# Editing a minibinder against coatomer subunit zeta

The target is coatomer subunit zeta from Yarrowia.

Target sequence: MTSEYSVEAVLLLDKDGKRLFTKYYSPPHGDVQSHEQLQTLTTLKDQQTFEKGLAQKTHRQNGDVIIFDNKVVVYKTVVDVTLYVVGSFEENEVMLYQLVAGIKDALEILLKHSFDKRSVLEHFDLVALAIDEAVDSGVILEIDPVVIASRVTPAPAKESIAYGGVEINEQTISNVYQKWSQRAGKFFS

Starting binder: MKDEDEEIIMEMVKQLERVIKKYEKTEDPKEKRRLKRVIISLIEFLIYNLQEAEEEEEEEEEQ

Modelled complex:
């Protein structure tokens, strides 16, 4: 697993280039002298220009990798959404491809195979959590979609076993934990 | 601002409120950090949509 900065951005755009989710990652310690292209994507205006150009270049194309604006971009389109992983021109696109495939499959799991624009917007928190499990500060952490999805949806089965087989989802676990914490706080007040 | 943009912004505001409430109630430092990053992403998304709507209005006025 790589421990180096390799991902400059992760984007979810609709077919018109409108933002559904974005993360732009700065290089470690702000070493901007080595990454002049990142300086051109530090303002919202530059990012919007990049995103619209990217959407135009990838619209209705049968490819999954392009060189655009001196960057390697790997992408996958699902229904009306395109997921992009952006690296510098020098990056190995095989690692970026594994990442984009892993994130796509994780989102299909989390969104219960309704991976489209509406689901992304309605479950923005799940999308954000999944991408943060896969990439941190531009460093690839995880590409296995099942692992990514499992880390986003808490399922500590040991706690659910203690409660006698009641089916427990993420919200149920949070509610039980909150009630327990409040009771403990009252006991020590 | 278009009706579609307003609906998206209102949906994101509702999600932001929900996540902030969860963040305030969560005591696990790891989960608080995860929720803080989600809150930041939601805020960035809201700022983006407001700025994009403003730019679209300026472009329409120039036509």
């Amino acid at each position: 697993m790589t421990s180096e900065y390799s991902v400059e951005a992760v984007l979810l755009l609709d077919k018109d280039g409108k933002r559904l989710f974005t993360k732009y990652y700065s290089p470690p310690h702000g070493d901007v002298q080595s990454h002049e292209q990142l300086q051109t994507l530090t303002t919202l205006k530059d990012q919007q220009t990049f995103e619209k150009g990217l959407a135009q270049k990838t619209h209705r194309q049968n490819g999954d990798v392009i060189i655009f604006d001196n960057k390697v971009v790997v992408y996958k389109t699902v229904v009306d959404v395109t997921l992009y992983v952006v690296g510098s021109f020098e990056e190995n696109e095989v690692m970026l491809y594994q990442l984009v495939a892993g994130i796509k499959d994780a989102l299909e799991i989390l969104l219960k195979h309704s991976f489209d624009k509406r689901s992304v917007l309605e479950h923005f928190d799940l999308v954000a959590l999944a991408i943060d499990e896969a990439v941190d500060s531009g460093v690839i952490l995880e590409i296995d979609p099942v692992v990514i999805a499992s880390r986003v949806t808490p399922a500590p089965a040991k706690e659910s076993i203690a409660y006698g087989g009641v089916e427990i989802n993420e919200q149920t676990i949070s509610n039980v934990y909150q009630k327990w914490s409040q009771r403990a706080g009252k006991f020590f007040s | 601002m278009k009706d579609e943009d307003e609906e998206i912004i209102m949906e994101m505001v509702k999600q932001l409120e929900r996540v902030i409430k969860k963040y305030e109630k969560t005591e696990d430092p790891k989960e608080k950090r995860r929720l803080k990053r989600v809150i930041i992403s939601l805020i960035e998304f809201l700022i983006y949509n407001l700025q994009e709507a403003e730019e679209e209005e300026e472009e329409e006025e120039e036509q």

All structures and effects on binding described here are computed predictions, not measurements.

## Glu11 to Met

Under the Glu11 to Met variant, interaction with the target is predicted to be favoured. In the binder's first helix, Glu11 only grazes target Leu121 and Glu122, whereas Met11 packs against both. Methionine plausibly suits the leucine and removes a negative charge beside the glutamate. The pose shifts: binder Arg18 pairs with target Asp125 and binder Val38 reaches Ala128, while binder Asp5 and Tyr48 lose target Lys18 and Leu44, respectively. This variant becomes the current lead.

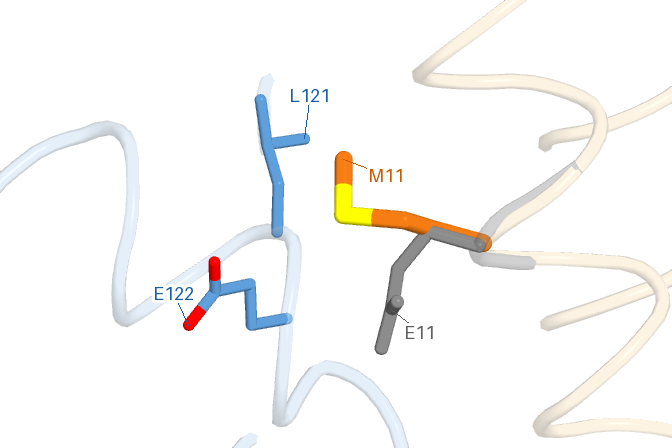
Glu11 to Met, with the old binder overlaid on the new pose, the old side chain in gray, the new in orange, and target Leu121 and Glu122 in blue. Dashes in these pictures mark polar contacts in a single prediction; the text counts only contacts that most of the models share.

## Leu50 to Ala

Per the model, Leu50 to Ala probably lowers affinity for the target. Leu50, in the binder's second helix, has no consistent target contact. Ala50 meets target Trp180 in an altered pose that restores binder Tyr48's contact with Leu44 but undoes the recent gains at Asp125 and Ala128. Those losses may outweigh the new packing. Leu50 stays.

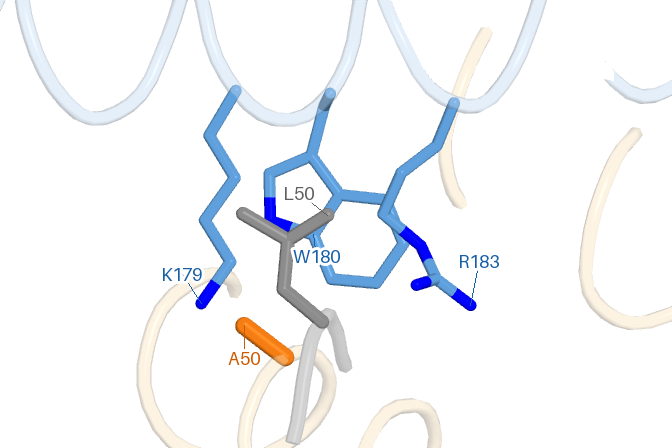
Leu50 to Ala, near target Lys179, Trp180 and Arg183.

## Tyr48 to Met

Under Tyr48 to Met, predicted binding is worse. Tyr48, in the binder's second helix, rests against target Arg19. Methionine keeps that contact and adds target Leu44, so the contacts alone do not explain the decline. The flat, polar-tipped ring may fit here better than a flexible chain. The edit is dropped.

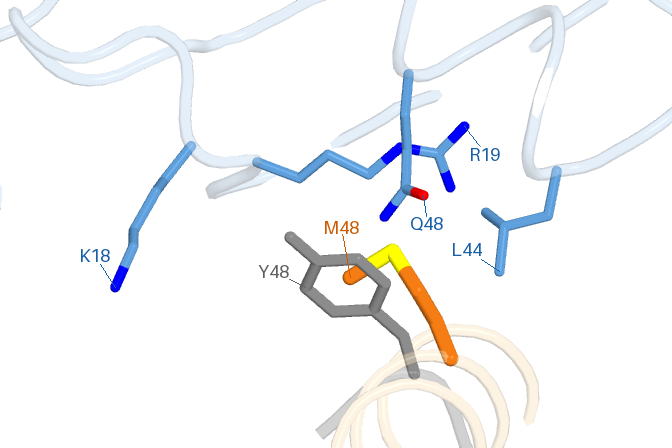
Tyr48 to Met, near target Lys18, Arg19, Leu44 and Gln48.

## Glu52 to Gln

Glu52 to Gln is a probable improvement in predicted binding. This second-helix position only brushes target Gln48, both before and after. The edit removes a negative charge and the pose moves, but no new contact accounts for the gain. Gln52 joins Met11 in the current lead.

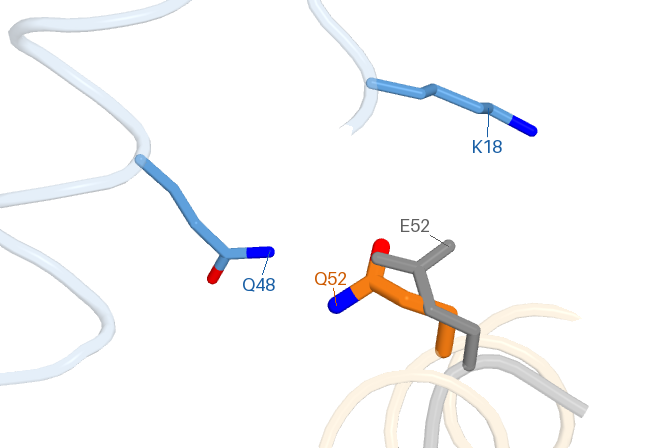
Glu52 to Gln, near target Lys18 and Gln48.

## Ile9 to Tyr

With Ile9 changed to Tyr, the binder is expected to bind much less strongly. Neither side chain at this first-helix position holds a steady target contact, so the effect appears indirect. The binder repositions, losing salt bridges from its Glu4 to target Lys117 and its Arg18 to Asp125, along with its Phe45's packing on Arg19. Binder Val13 and Tyr48 gain target Trp180 and Leu44, but binder Arg37 comes close to the similarly charged target Lys23. Ile9 stays.

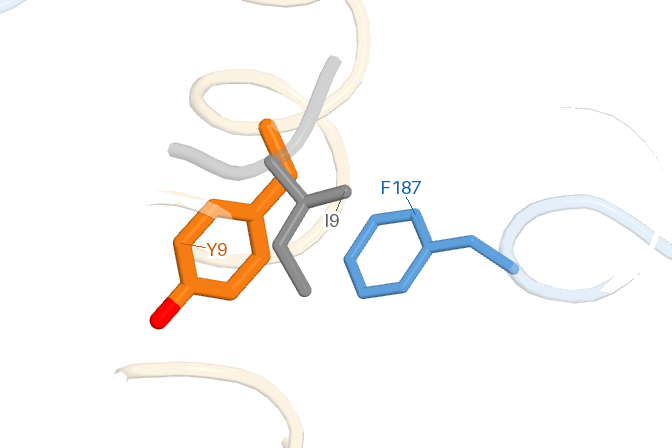
Ile9 to Tyr, with the old binder overlaid on the new pose and target Phe187 shown.

## Gln15 to Met

Following Gln15 to Met, the binder is predicted to bind more strongly. In the first helix, Gln15 hydrogen-bonds to the backbone of target Leu121, Glu122, Phe124 and Asp125, and packs against Phe124. Met15 gives up those bonds and lies against His123, Phe124 and Asp125, while binder Arg37 gains packing on target Asp132. Burying an amide costs it its bonds to water, so nonpolar packing may be the better trade here. The current lead takes on Met15.

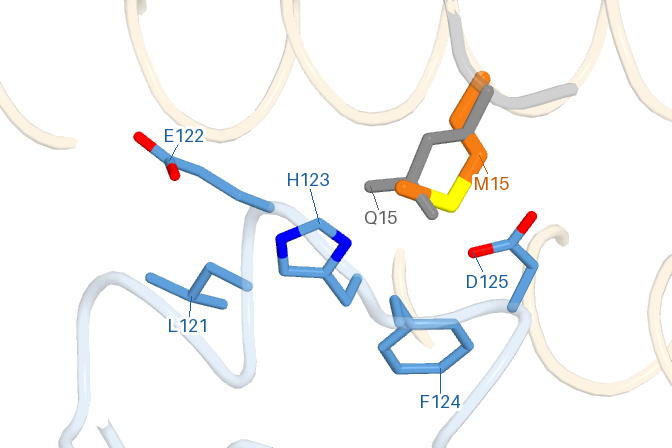
Gln15 to Met, beside target Leu121, Glu122, His123, Phe124 and Asp125.

## Phe45 to Tyr

Under the Phe45 to Tyr variant, the modelled interaction is disfavoured. Phe45, in the second helix, sits against target Arg19, Leu20, Leu121 and Phe124. Tyrosine keeps the hydrophobic partners but loses Arg19, and binder Glu4's salt bridge to target Lys117 also goes. This largely nonpolar site seems closely fitted to phenylalanine, with little use for a hydroxyl. Phe45 is kept.

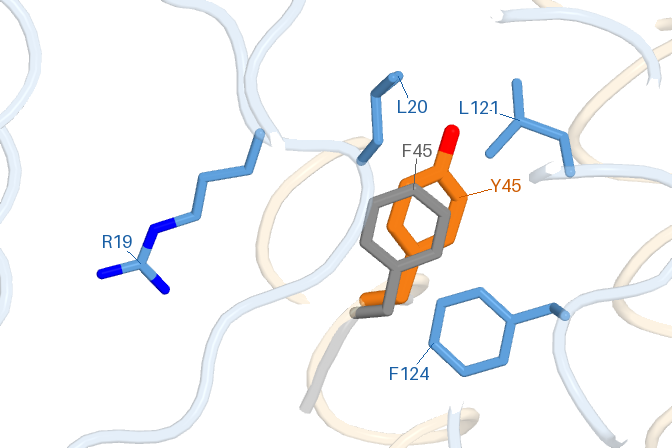
Phe45 to Tyr, among target Arg19, Leu20, Leu121 and Phe124.

## Val38 to Glu

Per the model, Val38 to Glu probably lowers affinity sharply. Val38, in the second helix, nestles against target Asp125, Ala128 and Leu129. With glutamate, the binder cannot be placed reliably, so its new contacts are unknown. Burying a negative charge beside an aspartate and nonpolar side chains is a likely cause. Val38 remains.

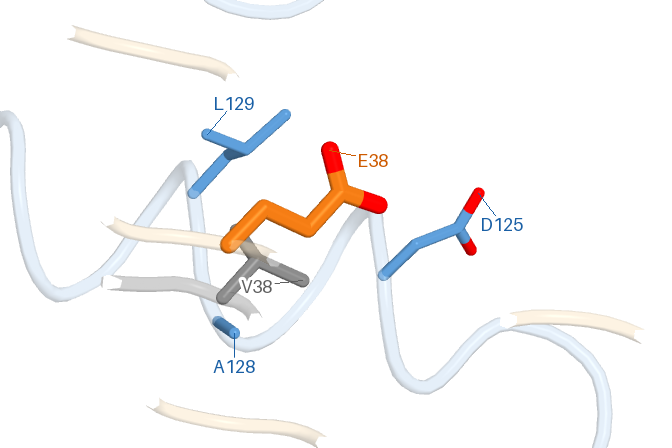
Val38 to Glu, with target Asp125, Ala128 and Leu129.

## Ile9 to Tyr, in the Met15 background

Under Ile9 to Tyr, now on the lead carrying Met15, predicted binding is far worse. Where Ile9 has no lasting contact, Tyr9 meets target Trp180, and binder Met10, Val13 and Ile20 reach target Ser181, Tyr177 and Ile173. In this displaced pose, binder Glu4, Met11 and Phe45 lose target Lys117, Leu121 and Arg19, respectively. In both backgrounds, the bulky ring seems to disturb the binder's seating at the main site. The edit is discarded.

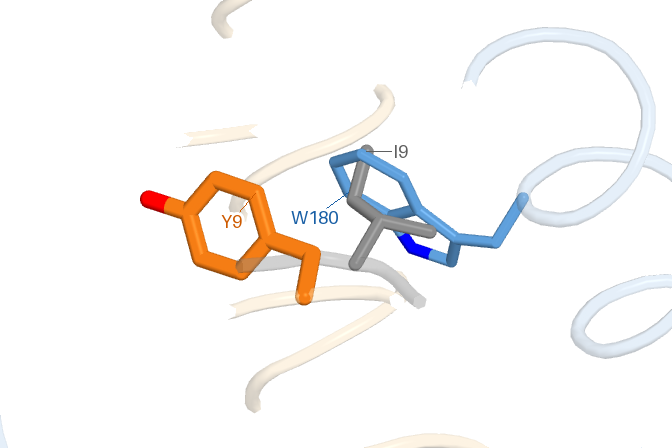
Ile9 to Tyr, with the old binder overlaid on the new pose and target Trp180 shown.

## Tyr48 to Glu

Tyr48 to Glu is a probable large impairment in predicted binding. In the current lead, Tyr48 packs against target Arg19 and Gln48 and hydrogen-bonds to Arg19's backbone. Glutamate packs against Arg19 and Leu44 and forms a salt bridge with Arg19, but loses the backbone bond and Gln48. As the pose moves, binder Val38 leaves target Ala128 and binder Phe45 leaves Arg19. Pairing charges apparently cannot replace tyrosine's fit, and Tyr48 stays.

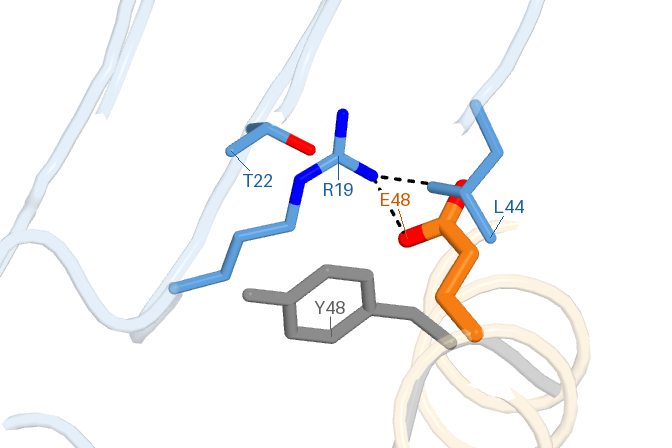
Tyr48 to Glu, with the old binder overlaid on the new pose, near target Arg19, Thr22 and Leu44.

## Ser41 to Ile

If Ser41 becomes Ile, the binder is expected to bind far less strongly. Ser41, in the second helix, touches target Phe124, and isoleucine also reaches Phe21. The pose changes, bringing binder Leu46 and Tyr48 onto target Trp180 and Leu44. However, binder Arg37 loses its packing on Asp132 and salt bridge to Asp136, and binder Val38 loses Ala128. The larger, branched side chain may wedge the helix out of place. Ser41 is retained.

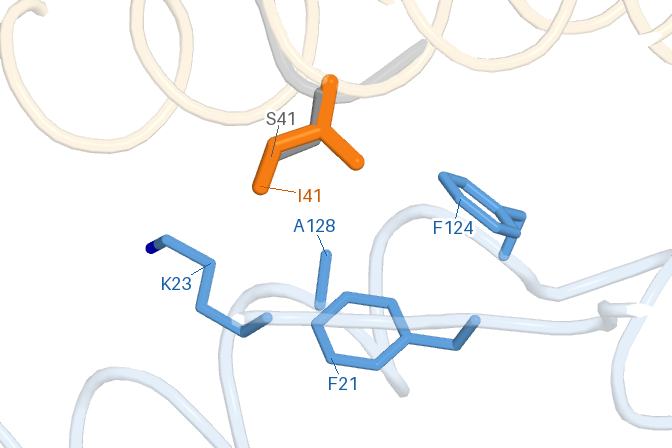
Ser41 to Ile, with the old binder overlaid on the new pose, near target Phe21, Lys23, Phe124 and Ala128.

## Glu31 to Asn

Following Glu31 to Asn, the binder is predicted to bind about as strongly as before. Glu31, in the second helix, makes no persistent contact, while asparagine touches target Ala155 in a shifted pose. This peripheral contact seems to matter little, and the current lead is unchanged.

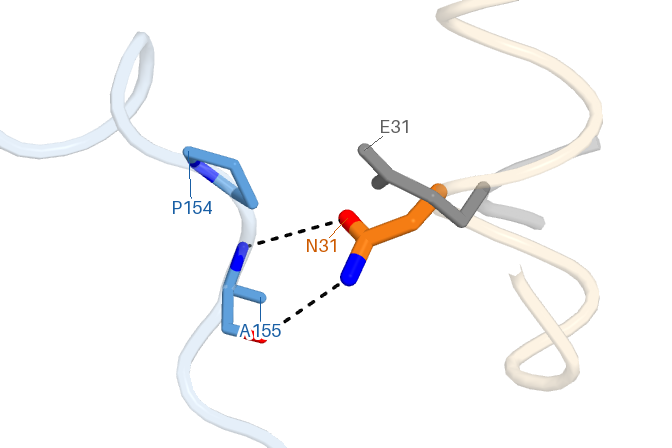
Glu31 to Asn, near target Pro154 and Ala155.

## Tyr48 to Phe

Under the Tyr48 to Phe variant, interaction is predicted to be disfavoured. Phenylalanine keeps the packing on target Arg19 and Gln48 and adds Leu44, but the hydrogen bond to Arg19's backbone disappears. The binder shifts, and its Arg37 and Phe45 stop packing on target Asp132 and Arg19, respectively. Since this edit removes only the hydroxyl, that group likely helps anchor the helix. Tyr48 stays.

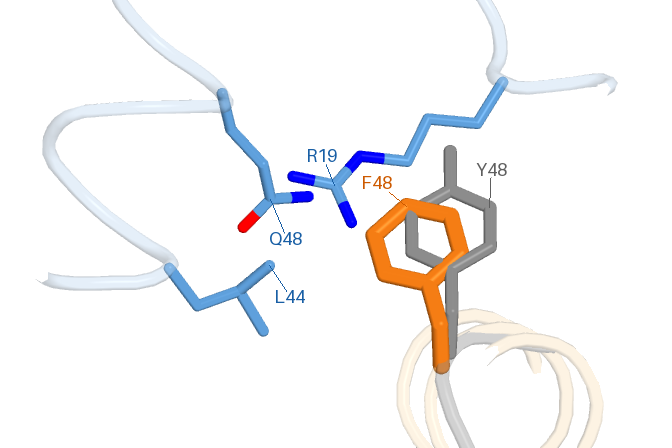
Tyr48 to Phe, with the old binder overlaid on the new pose, near target Arg19, Leu44 and Gln48.

## Phe45 to Leu

Per the model, Phe45 to Leu probably lowers affinity greatly. Leucine keeps target Arg19, Leu20 and Phe124 but no longer reaches Leu121. In the resettled pose, binder Met11, Lys22 and Val38 gain target Arg118, Asp125 and Phe124, respectively. Meanwhile, binder Met12 loses Phe124, and binder Arg37 loses its packing on Asp132 and salt bridge to Asp136. Leucine seems too small to fill the site, so Phe45 remains.

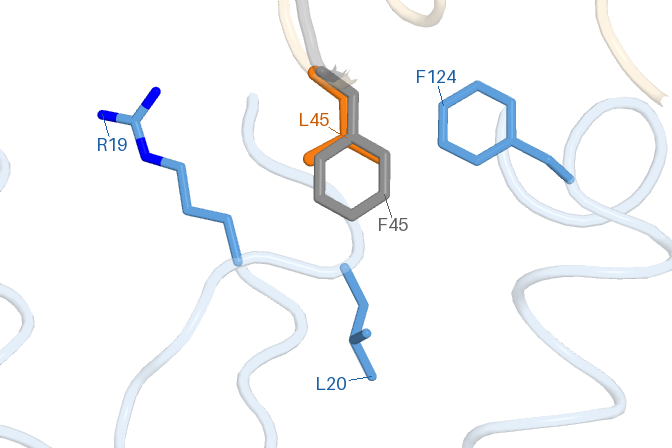
Phe45 to Leu, with the old binder overlaid on the new pose, among target Arg19, Leu20 and Phe124.

## Arg34 to Trp

Under Arg34 to Trp, modelled binding is far worse. In the second helix, Arg34 packs against target Leu129, forms a salt bridge with Glu133 and hydrogen-bonds to Arg151's backbone. Tryptophan packs against Leu129, Arg151 and Val152 but makes neither polar bond. The pose shifts, and although binder Tyr48 gains Leu44, binder Arg37, Val38 and Phe45 lose target Asp136, Ala128 and Arg19. Arginine's charge and reach probably help hold the helix in position. The edit is dropped.

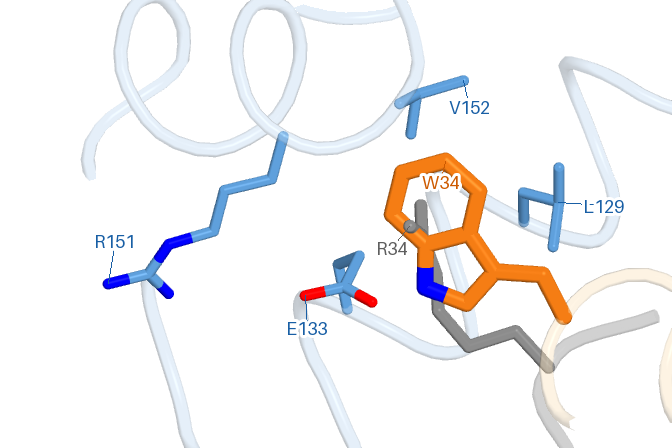
Arg34 to Trp, beside target Leu129, Glu133, Arg151 and Val152.

## The final design and what the target wants

The best design carries Glu11 to Met, Gln15 to Met and Glu52 to Gln. It is predicted to bind far better than the starting binder, with a confidently modelled interface.

Final binder: MKDEDEEIIMMMVKMLERVIKKYEKTEDPKEKRRLKRVIISLIEFLIYNLQQAEEEEEEEEEQ

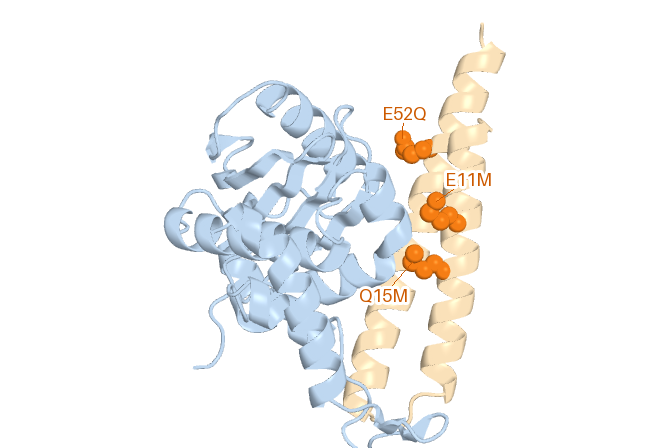
The final complex, with the target in pale blue, the binder in pale orange, and side chains that differ from the start as orange spheres.

The predictions favour nonpolar packing around target Leu121 and Phe124. Binder Ile8, Met12, Leu42 and Phe45 contribute to it, and methionines at 11 and 15 extend it. Position 45 does best with phenylalanine, while the small Ser41 and uncharged Val38 appear to let the second helix sit close.

Polar anchors surround this core. Binder Arg18, Arg34 and Arg37 face the target's acidic Asp125, Glu133, Asp132 and Asp136, while binder Glu4 and Glu7 pair with target Lys117 and Arg118. Of these, only Arg34 is tested directly. Binder position 48, against target Arg19, favours tyrosine over every replacement tried, and position 52 favours glutamine over glutamate.

The predictions argue against acidic side chains at binder positions 38 and 48, extra bulk at 9 and 41, and trading Arg34 for tryptophan. New contacts with target Leu44 or Trp180 are no sign of progress here, since they repeatedly accompany weaker predicted binding, often as established contacts slip.